User: What is the starting design, and how does it sit on its target?

Model: It is a 64-residue minibinder against an EVE domain-containing protein from Micromonosporaceae.

Target: MTSFILTWDGSDTGYFRTNYENDIAATAAGRRVRGRWSFGSRRSGTAAGDRVYLLRQNNRRGIIASGTLADGTIFPAPHWAGDPLKVTYYADILWDRVLPVADRLPFEELLTGAPGHNWRHIFASGQRLRPPADDQLADLWAFHTGEPGKSEGHD

Starting binder: DYDFSTPEGRRAFFEEELEEAIAKGGTDFEHLEEDVAAAREKHPDDPELRELLARIEAFIEANR

Every structure and outcome here is a computational prediction, not a measurement. Two binder helices gather around the target's His121 to Ala124 loop. The first lays Phe13 and Phe14 against it, while the second hydrogen-bonds to its backbone through Asp35. Nearby, the binder's Asp28, Glu30 and Glu34 pair with target arginines. This design is our first template, the best so far, on which swaps are made.

User: If we swap in F4M+E30Y+E34R+E41K, does the binder hold on any differently?

Model: Yes, its predicted hold is far weaker, with no reliable placement. Glu30 and Glu34 both paired with the target's Arg42, so removing those acids and adding positive charge may cause repulsion, though four swaps share the blame.

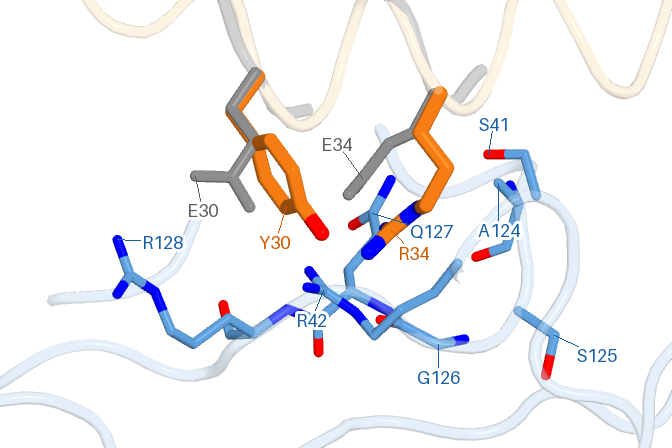
E30Y and E34R overlaid on the template's pose near target Arg42 and Arg128, with old side chains gray, new ones orange and target residues blue. The close-ups each come from a single predicted structure, whose polar contacts are dashed; the discussion ignores those that don't recur across predictions.

User: Is F4A+F13V bad news for binding?

Model: Yes, very bad news in the prediction, which finds no convincing pose. Both phenylalanines rested on the target's Phe123, and smaller side chains probably leave that greasy surface poorly covered.

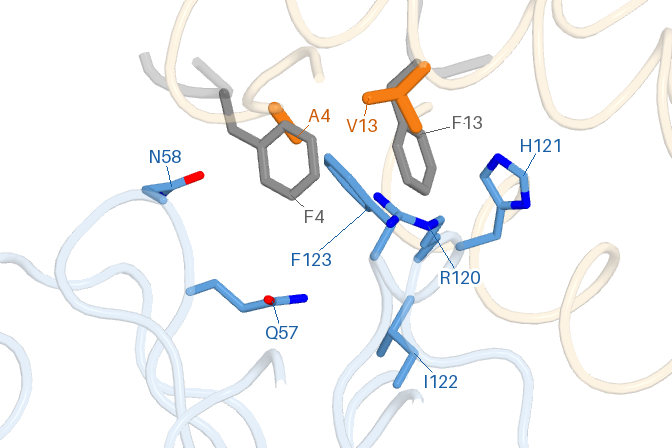
F4A and F13V overlaid on the template's pose near target Asn58, His121 and Phe123.

User: How does Y2F stack up against the template?

Model: It is predicted to be ahead, and becomes the template. With or without its hydroxyl, this loop residue only grazes the target's Asn58, so the contacts don't explain the gain.

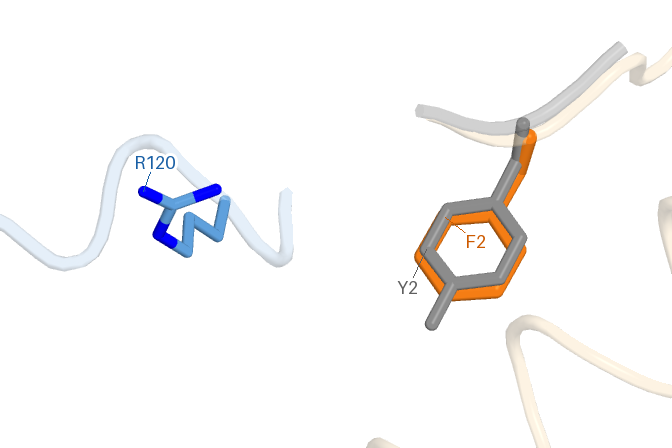
Y2F with target Arg120.

User: Does F14L+E20D+E34D+D35E change the binder's hold?

Model: Yes, the modelled hold falls sharply and the pose is uncertain. Phe14 loses the ring that met the target's Phe123, and three acids keep their charge but change length. Hydrogen bonds, like Asp35's to the target backbone, need precise reach, which may be the problem.

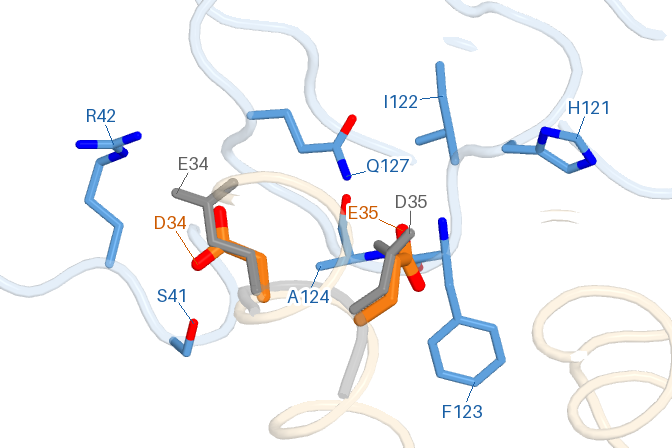
D35E and E34D overlaid on the template's pose near target Arg42, Phe123 and Ala124.

User: Does F13H+H31E spell trouble?

Model: Yes, predicted binding is much worse, with no dependable pose. Phe13 lay against the target's His121 to Phe123, and His31 against its Gln127. Both replacements are more polar and may pack there less readily.

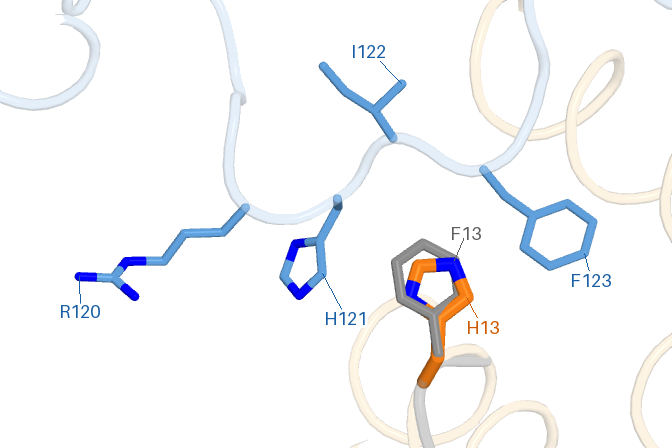
F13H overlaid on the template's pose near target His121, Ile122 and Phe123.

User: Where does F4L+E17M+H31F+D35N stand?

Model: Ahead on predicted binding, so it is the new template. Leu4 and Met17 keep their predecessors' contacts with the target's Phe123 and His121, respectively. Where His31 met Gln127 and Arg128, Phe31 nestles among the target's His117, Asn118, His121, Ile122 and Gln127. Asn35, whose amide can donate hydrogen bonds, keeps Asp35's bonds and adds one to the target's His121 backbone. The binder's Glu34 also gains a bond to that Gln127. The broader fit plausibly helps, but no swap can take sole credit.

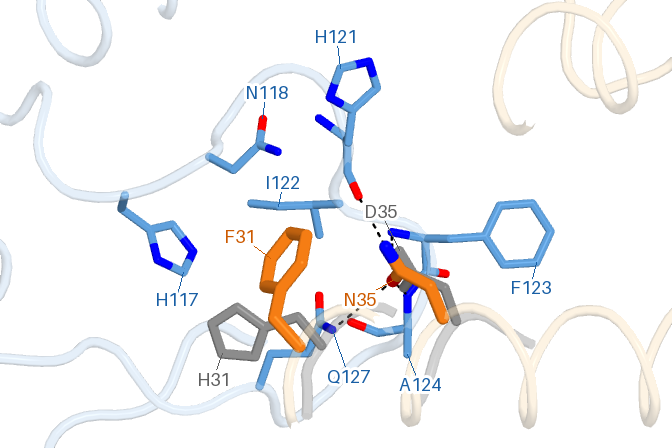
D35N and H31F with target His117, Asn118, His121 to Ala124 and Gln127.

User: With E16D+M17F+E34R+A39P, is the grip any different?

Model: Yes, it is predicted to be far weaker, without a trustworthy pose. Arg34 puts like charge beside the target's Arg42, and proline may distort the second helix where Ala39 met the target's Phe123. The other two swaps, both beside target His121, cannot be judged separately.

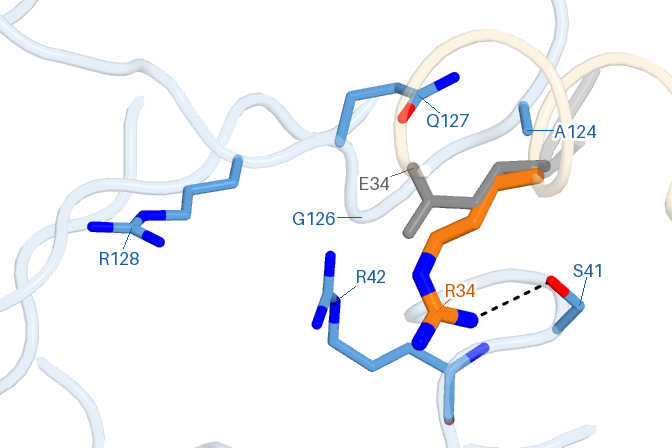
E34R with target Arg42, Gln127 and Arg128.

User: Is M17L+E30V+E34N+N35Y bad for binding?

Model: Yes, severely so in the prediction, and the pose is unresolved. Two acids facing the target's Arg42 disappear, and tyrosine may be too bulky for the spot where Asn35 bonded to the target backbone.

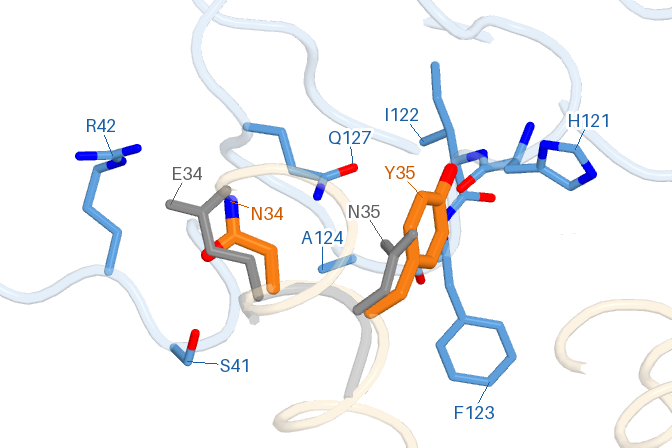
N35Y and E34N overlaid on the template's pose near target Arg42, Phe123 and Gln127.

User: How does D1Y+F13E+M17F+E30D compare?

Model: It is computed to be far behind, with no clear placement. Asp1's salt bridges to the target's Arg61 and Arg120 cannot survive as tyrosine. Glu13 also brings charge to where Phe13 covered the target's Phe123, which is probably costly.

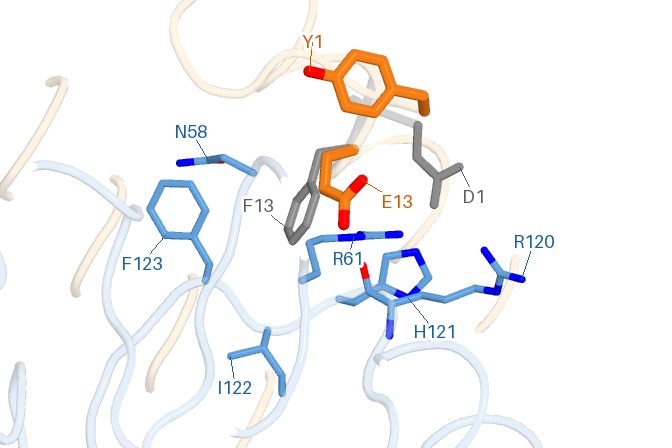
F13E and D1Y overlaid on the template's pose near target Arg61, Arg120 and Phe123.

User: Does F31L alter the hold?

Model: Yes, the predicted hold drops steeply. Leucine only brushes the target's His117, Asn118, His121 and Gln127, where phenylalanine sat snugly. The binder's Glu34 and Asn35 also lose hydrogen bonds, and a new salt bridge from its Glu41 to target Arg43 doesn't compensate. This lone swap suggests the site needs the ring's shape as well as its greasiness.

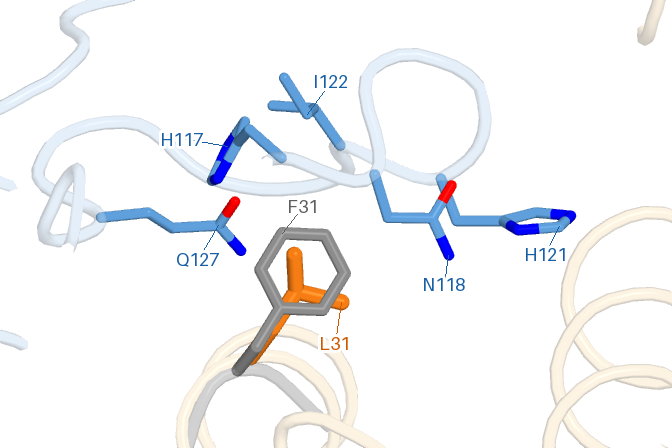
F31L with target His117, Asn118, His121, Ile122 and Gln127.

User: Is E30Q bad news?

Model: Neither good nor bad in the prediction, so the template stays. Salt bridges to the target's Arg42 and Arg130 give way to a hydrogen bond with Arg130. The charge at this position seems dispensable, at least when a similarly sized polar side chain remains.

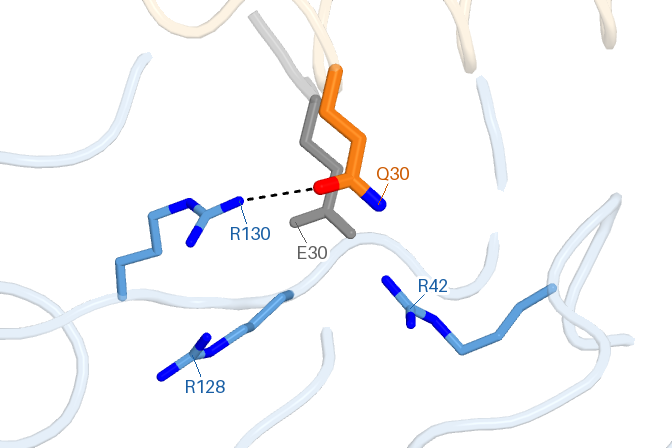
E30Q with target Arg42, Arg128 and Arg130.

User: How does F13E+E30S stack up?

Model: Far behind in the prediction, with no settled pose. Since position 30 can give up its charge, the likelier culprit is an acid replacing Phe13 against the target's His121 and Phe123. Serine's shorter reach could contribute too.

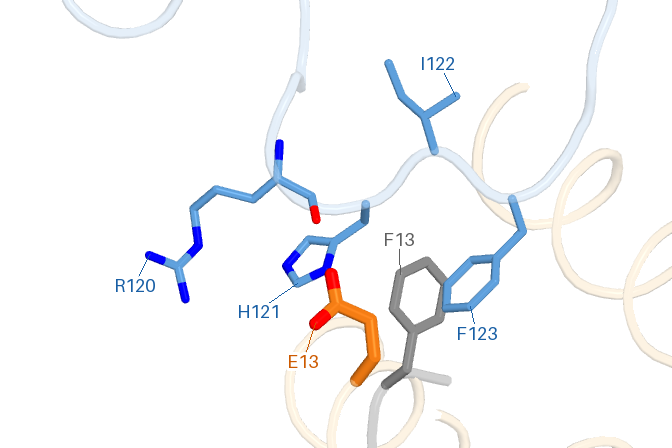
F13E with target Arg120 to Phe123.

User: If we swap in E34W, does the binder hold differently?

Model: Yes, it is expected to hold much less well. Tryptophan spreads over the target's Ser41, Arg42 and Ser125 to Gln127, but forfeits the Arg42 salt bridge and Gln127 hydrogen bond. The binder's Glu20 also loses its bonds to target Asn118 and His121. Extra surface apparently cannot replace well-matched polar partners here.

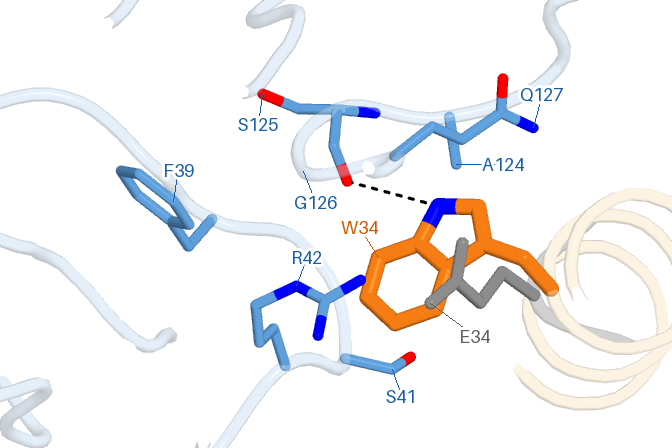
E34W with target Ser41, Arg42 and Ala124 to Gln127.

User: Does F14I+E16K+E30M+E34P hurt?

Model: Yes, predicted binding suffers greatly, and no credible pose emerges. Three acids go, Lys16 adds positive charge near the target's Arg120, and Pro34 may kink the second helix. Any of these could matter, as could losing Phe14's ring.

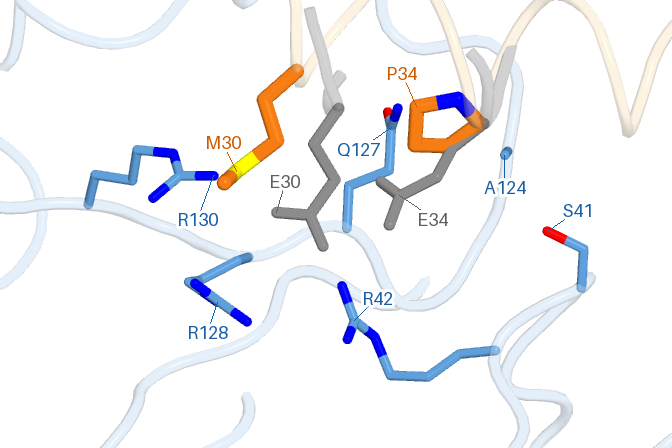
E34P and E30M overlaid on the template's pose near target Arg42, Gln127 and Arg130.

User: How does F13M+E16D fare against the template?

Model: It comes out ahead in the prediction and takes over as template. Flexible, nonpolar Met13 covers the target's His121 and Phe123 as Phe13 did, so a ring appears unnecessary. Asp16 keeps Glu16's hydrogen bond to that histidine and adds a salt bridge to the target's Arg120, while the binder's Glu20 loses its bond to the histidine. The new bridge may explain the gain, but neither swap appears alone.

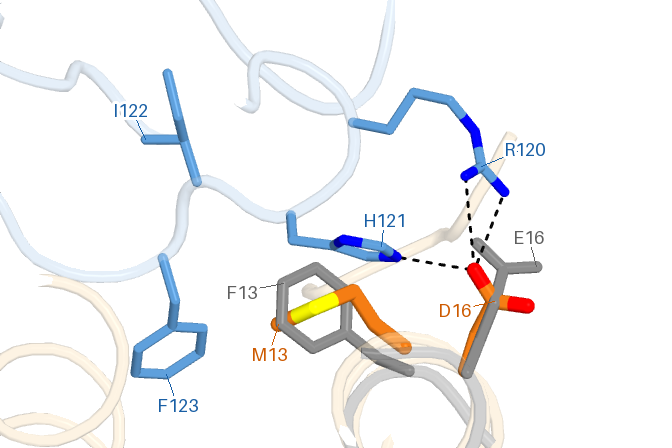
F13M and E16D with target Arg120 to Phe123.

User: Does D1M+M13E shift the binder's grip?

Model: Yes, the modelled grip is far poorer, and the placement unreliable. Met1 cannot keep Asp1's salt bridge to the target's Arg120, and Glu13 again sets charge against the target's Phe123. Every Glu13 variant fares badly, though always alongside other swaps.

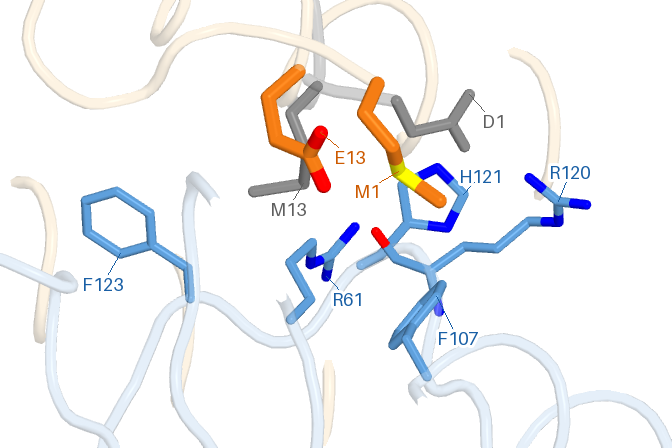
M13E and D1M overlaid on the template's pose near target Arg120, His121 and Phe123.

User: Is D1E+F31W+A37L+A38V bad news for binding?

Model: Yes, it is predicted to bind far worse. Of Phe31's packing partners on the target, Trp31 keeps only His121, suggesting it is too large. Glu1 loses the salt bridge to target Arg120. Leu37 and Val38 add packing on the target's Ser41, but evidently not enough to compensate.

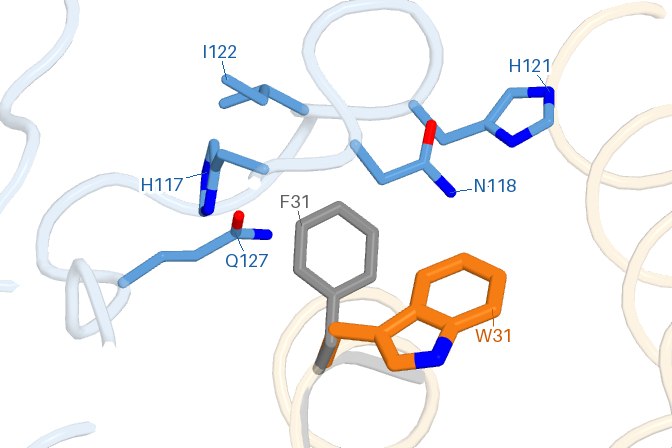
F31W with target His117, Asn118, His121, Ile122 and Gln127.

User: Which design is best overall?

Model: The one carrying Y2F+F4L+F13M+E16D+E17M+H31F+D35N. It is predicted to bind far better than the start, with a confidently modelled interface.

Final binder: DFDLSTPEGRRAMFEDMLEEAIAKGGTDFEFLEENVAAAREKHPDDPELRELLARIEAFIEANR

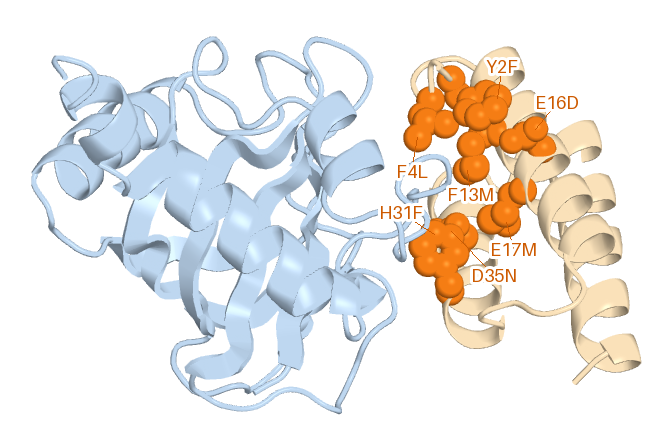
The final complex, with the target pale blue, the binder pale orange and side chains that differ from the start as orange spheres.

User: So what does this target want from a binder?

Model: The predictions favor nonpolar cover over the target's His121 and Phe123, supplied by the binder's Met13, Phe14 and Met17, with small alanines at 38 and 39. They favor phenylalanine at binder position 31, where leucine fits loosely and tryptophan seems oversized, and a compact hydrogen-bonding residue such as Asn35 against the target backbone.

Around that core, they favor acids facing the target's arginines: Asp1, Asp16 and Glu20 toward Arg120, and Glu34 toward Arg42. Binder position 30 accepts either glutamate or glutamine.

The clearest things to avoid are leucine at 31 and tryptophan at 34, each harmful on its own in the predictions. Charge at 13, positive residues facing the arginines and prolines in the second helix also look unfavorable, though that evidence comes only from combined swaps.